A nanobody against a helical face of an OmpA family protein

The surface this nanobody covers is built mostly from two helices and the loops beside them, with aromatic and other nonpolar side chains set among polar and charged ones. It belongs to an OmpA family protein from a Gammaproteobacteria bacterium, and the sequence shown may be a single domain.

Target sequence: MVPTDDDGRAVSTTFNFEFDKSDISTADFTRLQQIAKRLTEHRDRTATISGHCDERGTREYNLALGERRAKAVADFLMSAGVRESQITTKSMGEEVPLDAASTEAAWAKNRRAVIDIR

Starting nanobody: QVQLQESGGGLVQAGGSLRLSCAASGTTFSASDAGWYRQAPGKEREFVATILSSGITFYADSVKGRFTISRDNAKNTVYLQMNSLKPEDTAVYYCAVLQRSSDPGGIGRRYWGQGTQVTVSS

The two are predicted to dock like this:
């Protein structure tokens, strides 16, 4: 199932974060609501939410930060009506970068949570 | 322990209005998200509306424009104003509060009230 906006266009399931933060940007609320709507409409579907970090900090610290990022997205989806049984969270820490360069542009891409709906 | 008590349900004719209240205790309500769900006989419980601790609101499509969720943090209370009621709105309405987990990687816990009956006659 690919979540869509009101016009039927696919919505991105990647949500980015500021350095060392796990707060969800208010700019992302509409996309998250659209994903939540699809999950509430399709109770047989599940969402796996993976938290990711850029390389700065220890691996252990970033594993925990990734967990907080995934948890923040999960809590939002639950507040928007999604069942706990539909949600699984995990953290990849810094281990799966989208862009491995040591630049601010790459780090910004890597600081993310990704929702995989099955 | 979190306790939630709904009130304000009843019987109303189609086109009418009701206001539901839910008083919360045993949680830091101002830091919690709160919402309303409903369950009609023979159906699964469905999402109606939520209000975040920030005050931002979300609604199910079936109630958007007719229902308004609000909160009063001083009274630890969440409200649901239901206007233009339809027979399809007949259900037991449940208040819910999401208490965020303090554990890393832990998902928040949703707590439920006992429910209040809303019946909309045609």
């Amino acid at each position: 199932m690919v979540p869509t906006d009101d016009d039927g266009r696919a919505v991105s399931t990647t949500f980015n974060f500021e350095f060392d933060k796990s707060d969800i940007s208010t700019a992302d609320f509409t996309r998250l609501q659209q994903i939540a709507k699809r999950l509430t409409e399709h109770r047989d579907r599940t969402a796996t939410i993976s938290g990711h970090c850029d390389e700065r900090g220890t691996r252990e610290y970033n594993l925990a930060l990734g967990e907080r990022r995934a948890k923040a997205v999960a809590d939002f989806l639950m507040s928007a009506g999604v069942r706990e049984s539909q949600i699984t969270t995990k953290s990849m820490g810094e281990e799966v970068p989208l862009d491995a360069a040591s630049t601010e542009a790459a780090w910004a891409k890597n600081r993310r949570a990704v929702i995989d709906i099955r | 322990q979190v306790q939630l008590q709904e009130s304000g349900g009843g019987l109303v004719q189609a086109g009418g209005s009701l206001r539901l209240s839910c008083a919360a205790s045993g949680t830091t309500f101002s830091a919690s998200d709160a919402g309303w769900y409903r369950q009609a006989p023979g159906k699964e419980r469905e999402f109606v509306a939520t209000i975040l601790s920030s005050g931002i609101t979300f609604y199910a499509d079936s109630v958007k424009g007719r229902f308004t969720i609000s909160r009063d943090n001083a009274k630890n209370t969440v409200y649901l104003q239901m206007n233009s009621l339809k027979p399809e709105d007949t259900a037991v309405y449940y208040c819910a509060v999401l208490q965020r987990s303090s554990d890393p990687g832990g998902i928040g816990r949703r707590y439920w009230g006992q429910g209040t009956q809303v019946t909309v006659s045609s």

Residues are numbered sequentially along each chain, without an antibody numbering scheme. Every structure and every verdict on binding here comes from computation, and none from experiment.

In the starting model, the nanobody's CDR2 loop lies against the target's Phe29, Gln33 and Phe76, while CDR1 and CDR2 both reach the target's Ser79. CDR3 covers the helix bearing Lys71, Asp75 and Met78, and acidic framework residues pair with the target's Lys37, Arg43 and Arg83. Each variant carries one substitution in the nanobody and is compared with the parent, the best design up to that point.

1. Lysine in place of Leu98, in CDR3, is predicted to be neutral, and the parent stays. The leucine rests against the target's Asp75 and Met78. With lysine, the nanobody takes a different pose, in which the new side chain forms salt bridges with the target's Glu55 and Glu94. A similar ranking can therefore conceal a different way of binding.

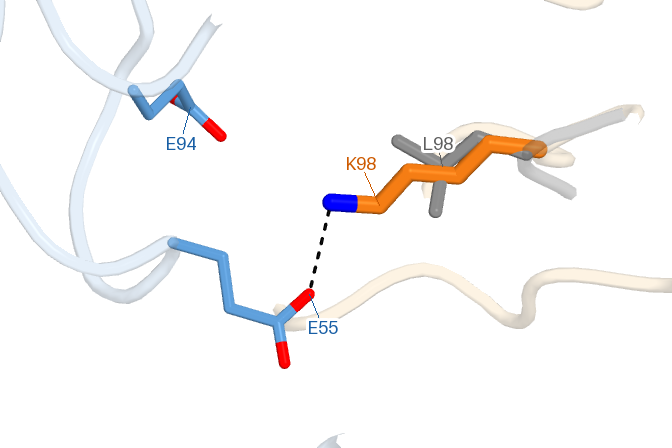
Lysine (orange, for the new side chain) in place of Leu98 (gray, for the old), with the target's Glu55 and Glu94 in blue and the old binder laid onto the new pose. Throughout, dashed lines are the polar contacts of just the one model drawn; the text counts only contacts that most of the models share.

2. Leucine in place of Phe58, in CDR2, is predicted to stabilize the complex greatly, and this variant becomes the parent. Leucine keeps the contacts with the target's Gln33 and Phe76 and adds Ala80, while the backbone of the neighboring nanobody residue, Tyr59, gains a hydrogen bond to Gln33. In CDR3, Ser101 loses its backbone bond to the target's Lys71, and Ile107 leaves the target's Thr89. The smaller nonpolar side chain may let CDR2 settle closer to the helices.

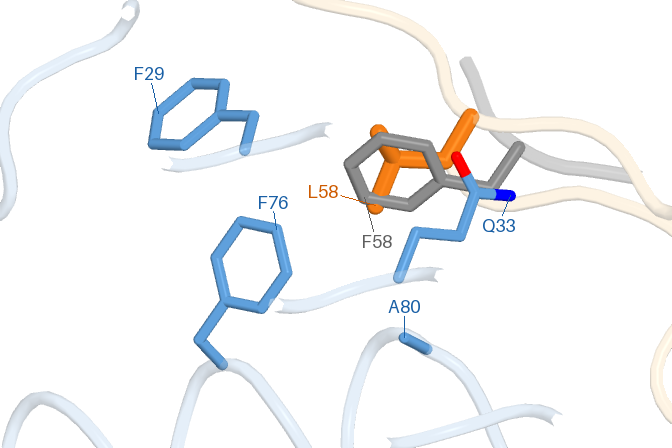
Leucine in place of Phe58, with the target's Phe29, Gln33, Phe76 and Ala80.

3. Asparagine in place of Asp33, in CDR1, underperforms badly in silico and is discarded. Both side chains touch the target's Ser79 and hydrogen-bond to it, so the local contacts do not explain the drop. Elsewhere, the nanobody's Leu52 loses the target's Phe29, and its Arg100 loses a salt bridge to Asp75. The aspartate's charge may help organize the surrounding loops.

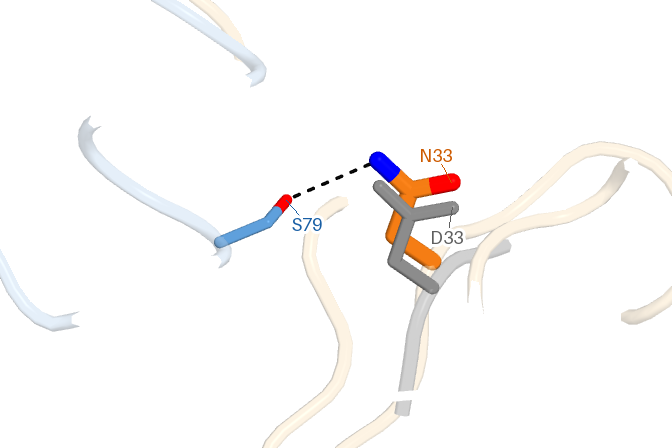
Asparagine in place of Asp33, beside the target's Ser79.

4. Asparagine in place of Gly108, in CDR3, is predicted to be strongly deleterious, so glycine remains. The glycine backbone donates a hydrogen bond to the target's Asp75, whereas the variant cannot be placed reliably on the target. Glycine fits tight spaces and unusual backbone angles, and either property could be needed here.

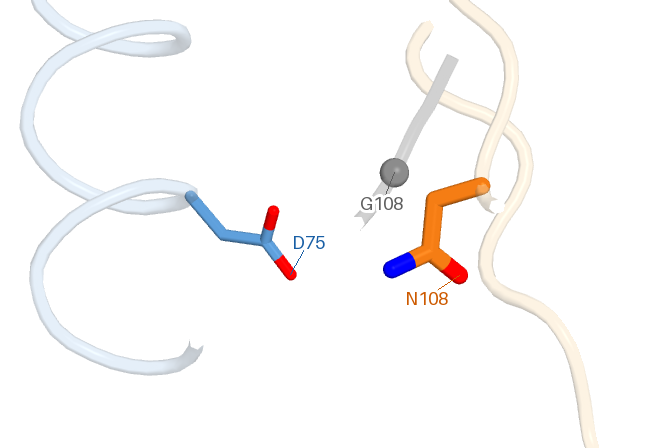
Asparagine in place of Gly108, laid onto the earlier pose near the target's Asp75.

5. Serine in place of Arg100, in CDR3, leaves the predicted stability about the same, and arginine is retained. The salt bridge to the target's Asp75 disappears, and serine makes no lasting contact instead. The ion pair seems to contribute little, as is common when water competes for both charges.

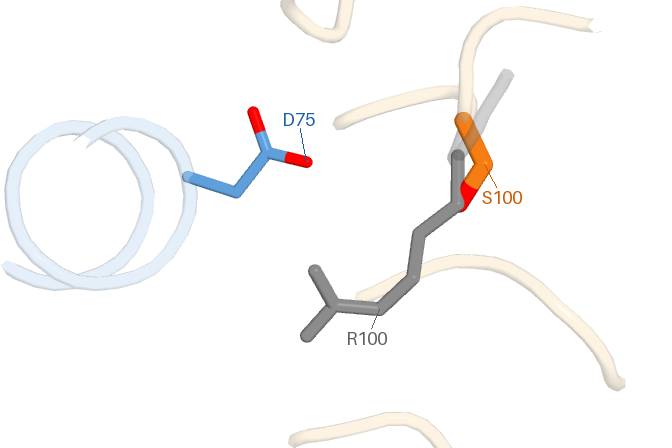
Serine in place of Arg100, with the target's Asp75.

6. Asparagine in place of Ile107, in CDR3, is far inferior by the score and is dropped. Isoleucine lies against the target's Lys71 and Met78, while asparagine offers only a hydrogen bond to Lys71. That bond apparently cannot repay the loss of nonpolar contact with the methionine and the lysine's hydrocarbon stem.

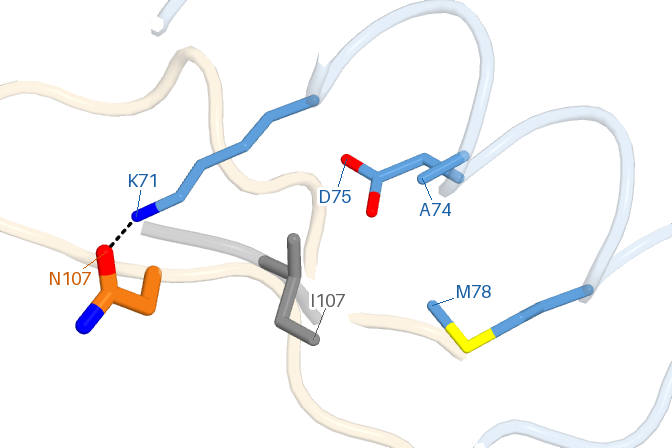
Asparagine in place of Ile107, with the target's Lys71, Ala74, Asp75 and Met78.

7. Threonine in place of Ile107 is predicted to destabilize the complex, and the parent again stays. Threonine is branched like isoleucine but shorter and more polar, and it only grazes the target's Lys71, Asp75 and Thr89. The nanobody's Glu44 also loses its close fit against the target's Arg43. Both substitutions at 107 suggest a need for nonpolar bulk that reaches Met78.

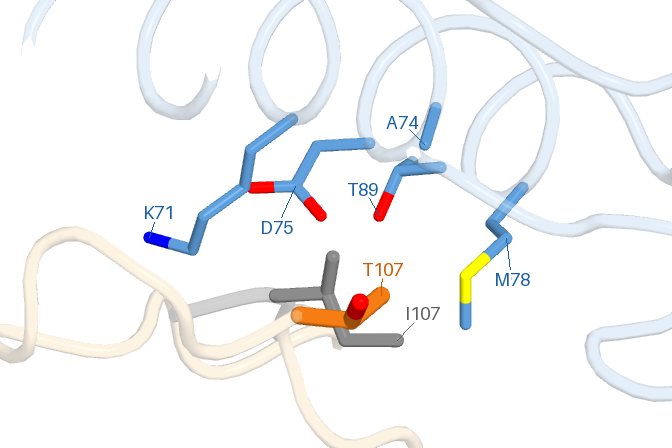
Threonine in place of Ile107, with the target's Lys71, Ala74, Asp75, Met78 and Thr89.

8. Serine in place of Gly105, in CDR3, performs on a par with the parent in silico and is not adopted. Glycine makes a backbone hydrogen bond to the target's Lys71, whereas serine leans against the target's Glu67. The exchange appears to be roughly even.

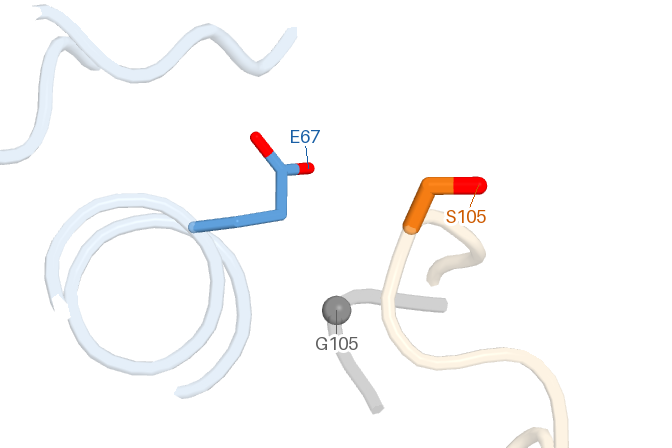
Serine in place of Gly105, with the target's Glu67 and the old binder laid onto the new pose.

9. Lysine in place of Thr50, in CDR2, is predicted to destabilize the complex severely and is set aside. Threonine sits against the target's Ser79 and hydrogen-bonds to its backbone. The variant yields no dependable model of the complex, probably because a long, charged side chain has no room at such close quarters.

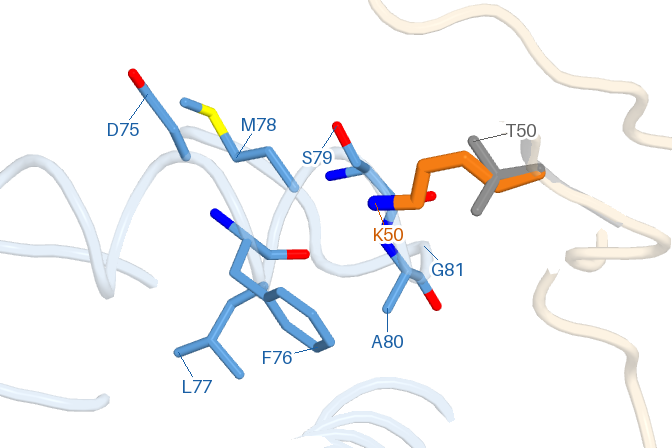
Lysine in place of Thr50, laid onto the earlier pose beside target residues Asp75 through Gly81.

10. Methionine in place of Arg110, in CDR3, is predicted to be beneficial and is carried forward in the new parent. Arginine touches the target's Met78, hydrogen-bonds to the backbones of Met78 and Val82, and forms a salt bridge with Glu84. Methionine merely brushes Met78, so the contacts do not account for the gain. One possibility is that stripping water from the arginine costs more than its bonds return.

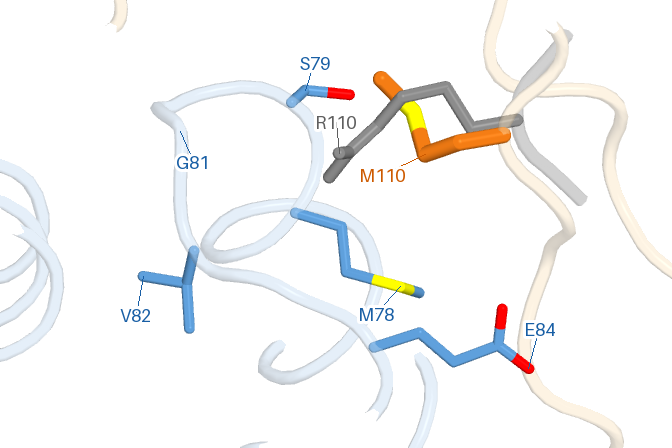
Methionine in place of Arg110, with the target's Met78, Ser79, Gly81, Val82 and Glu84.

11. Phenylalanine in place of Leu58, a return to the starting residue, underperforms in silico, so leucine stays. The ring keeps the target's Gln33 and Phe76 and also reaches Phe29, and an unfavorable approach between the nanobody's Asp61 and the target's Asp6 disappears. However, the backbone hydrogen bond from the nanobody's Tyr59 to Gln33 is lost. That bond has now appeared with leucine and vanished with phenylalanine, supporting the idea that the ring holds CDR2 away from the helix.

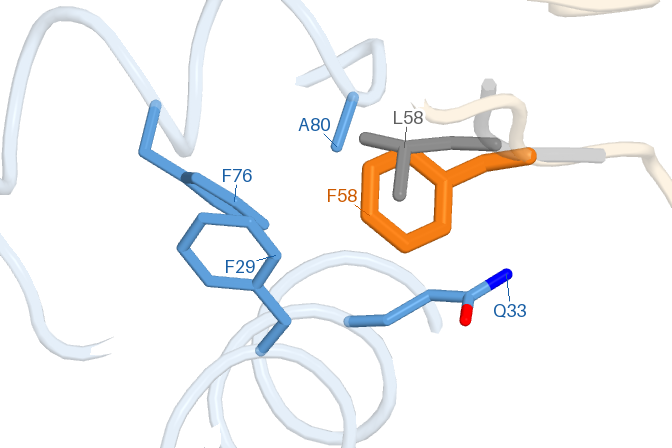
Phenylalanine in place of Leu58, with the target's Phe29, Gln33, Phe76 and Ala80.

12. Glycine in place of Leu98 is predicted to be highly deleterious and is not kept. The contacts with the target's Asp75 and Met78 vanish, and the nanobody shifts to a pose where glycine just skims the target's Arg59. Since lysine also changes the pose, Leu98 probably helps fix the original one. Glycine, unlike lysine, has no side chain with which to compensate elsewhere.

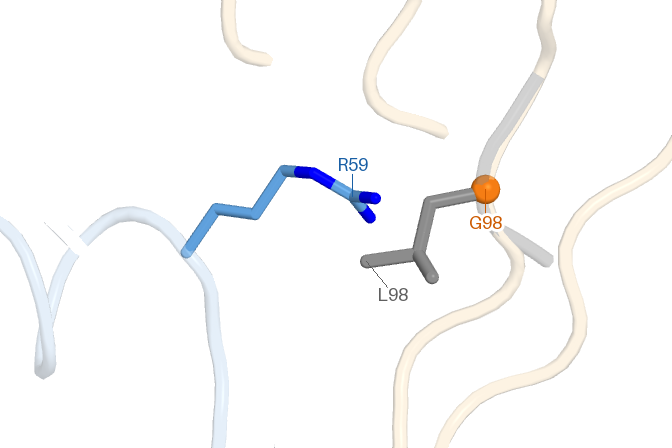
Glycine in place of Leu98, with the target's Arg59 and the old binder laid onto the new pose.

13. Glutamine in place of Leu58 falls far below the parent by the score and is discarded. Leucine nestles against the target's Gln33 and Phe76, but with glutamine the nanobody's position becomes uncertain. A polar amide is likely a poor partner for the aromatic ring of Phe76.

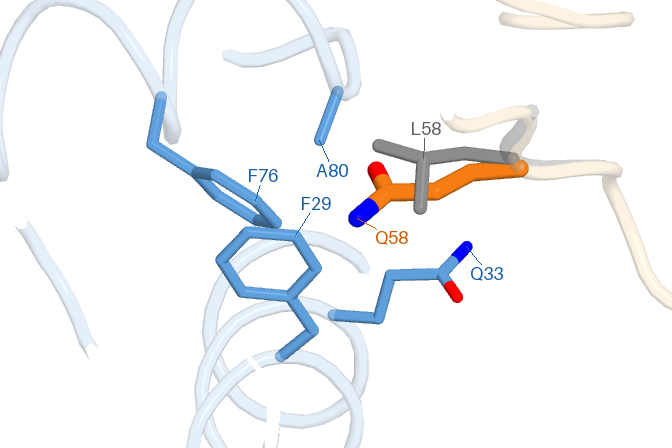
Glutamine in place of Leu58, laid onto the earlier pose with the target's Phe29, Gln33, Phe76 and Ala80.

14. Asparagine in place of Leu58 is predicted to destabilize the complex sharply, leaving the parent unchanged. Once more, no trustworthy arrangement replaces leucine's fit against the target's Gln33 and Phe76. Asparagine resembles leucine in shape, which suggests that this site needs nonpolar character as well as moderate size.

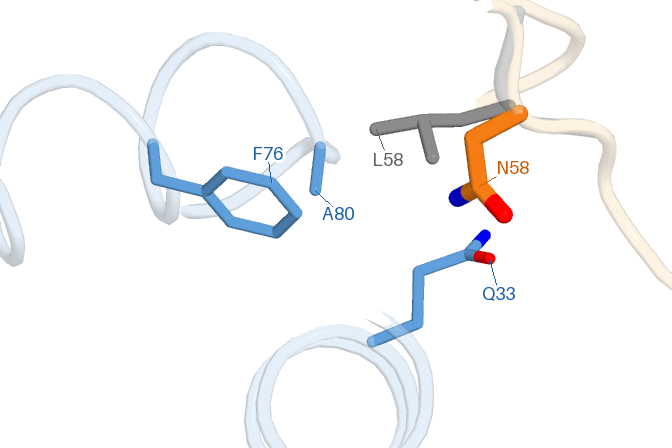
Asparagine in place of Leu58, laid onto the earlier pose with the target's Gln33, Phe76 and Ala80.

15. Arginine in place of Gly105 is predicted to be neutral, and glycine is retained. In the current parent, glycine only lightly touches the target's Glu67, Arg68 and Lys71. Arginine rests on Glu67 and makes a backbone hydrogen bond to Lys71. Tolerance of so large a side chain suggests an open position at the rim of the interface.

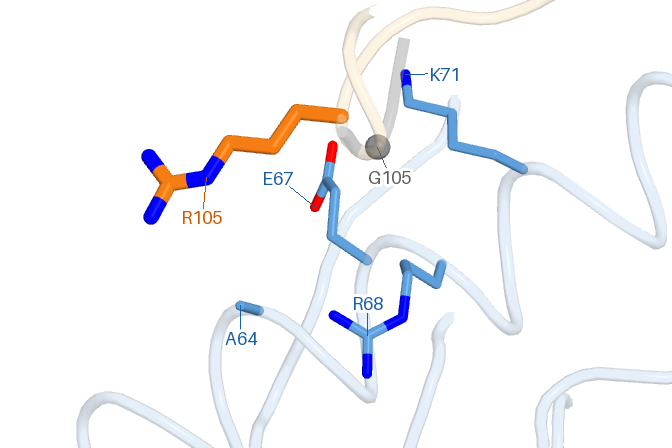
Arginine in place of Gly105, with the target's Ala64, Glu67, Arg68 and Lys71.

16. Leucine in place of Asp33 is markedly inferior by the score and is dropped. Leucine cannot supply aspartate's side-chain hydrogen bond to the target's Ser79, and the variant finds no convincing seat on the target. Asparagine keeps that bond and still fares poorly, so the carboxylate itself seems to matter.

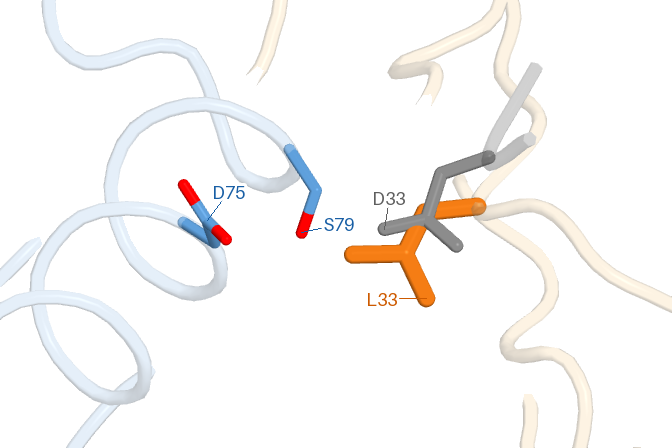
Leucine in place of Asp33, laid onto the earlier pose with the target's Asp75 and Ser79.

17. Threonine in place of Gly105 makes no appreciable difference in silico, and the parent stays. Threonine meets the target's Glu67 more fully than glycine does. Meanwhile, the nanobody's Glu44 loses its salt bridge to the target's Arg43, and Ile107 loses contact with the target's Ala74. With three different substitutions at 105, touching Glu67 brings no net predicted benefit.

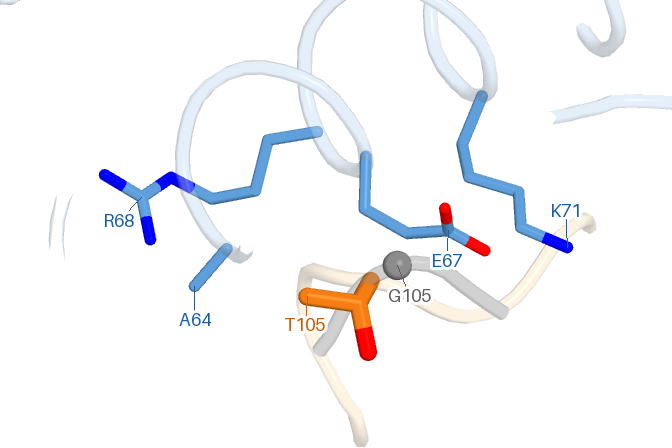
Threonine in place of Gly105, with the target's Ala64, Glu67, Arg68 and Lys71.

18. Tyrosine in place of Ile56, in CDR2, outperforms the parent in silico and takes over as parent. Isoleucine touches the target's Thr26 and Phe29, whereas tyrosine contacts Phe29 alone. A broad aromatic face may suit that phenylalanine well enough to outweigh the lost contact.

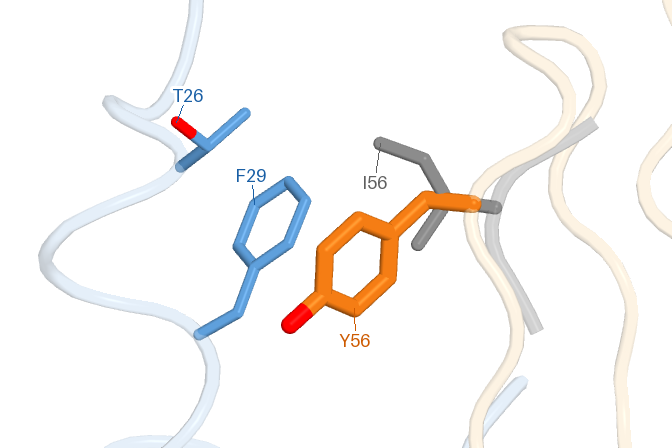
Tyrosine in place of Ile56, with the target's Thr26 and Phe29.

19. Lysine in place of Thr50, now alongside Met110 and Tyr56, is predicted to be strongly deleterious, and threonine stays. The parent's snug fit and hydrogen bond to the backbone of the target's Ser79 again give way to an unresolved complex. The same result in two parents points to a local constraint.

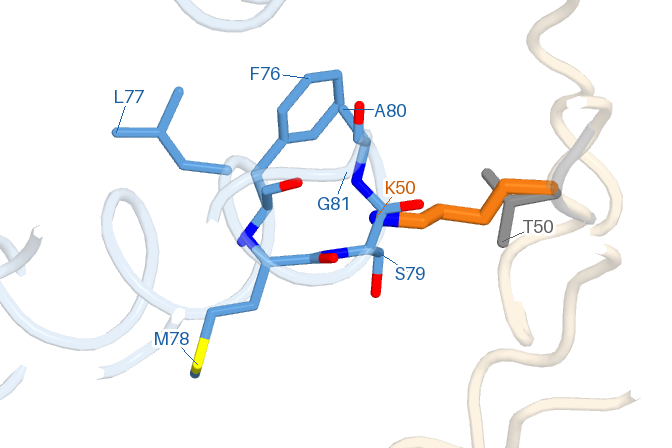
Lysine in place of Thr50, laid onto the earlier pose beside target residues Phe76 through Gly81.

The best design overall is variant 18, which carries leucine in place of Phe58, methionine in place of Arg110 and tyrosine in place of Ile56. It is far superior to the starting nanobody by the score, and its interface is modelled with confidence.

Final nanobody: QVQLQESGGGLVQAGGSLRLSCAASGTTFSASDAGWYRQAPGKEREFVATILSSGYTLYADSVKGRFTISRDNAKNTVYLQMNSLKPEDTAVYYCAVLQRSSDPGGIGRMYWGQGTQVTVSS

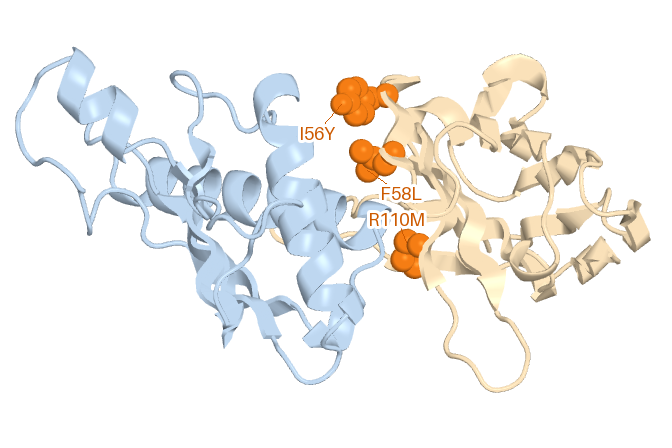
The whole final complex, with the target in pale blue, the nanobody in pale orange and the side chains that differ from the start as orange spheres.

Against the target's Phe29, Gln33, Phe76 and Ala80, the predictions favor a well-fitted nonpolar CDR2 surface: tyrosine at 56 and leucine at 58, with the Tyr59 backbone bonded to Gln33. Around the target's Ser79, they favor short polar side chains, specifically Asp33 and Thr50. Along the target's Lys71, Asp75 and Met78, they favor nonpolar Leu98 and Ile107, together with Gly108 and its backbone hydrogen bond. The nanobody's framework also contributes Tyr37 and Phe47 near the target's Gly81, and Glu44 and Asp61 opposite its basic residues, though no variant tests these.

Positions 100 and 105 in the nanobody appear tolerant, and methionine is preferred to arginine at 110 despite making fewer contacts, so a salt bridge is not necessarily worth keeping. The predictions argue most against polar residues at 58 or 107, lysine at 50, loss of the carboxylate at 33, glycine at 98 and asparagine at 108.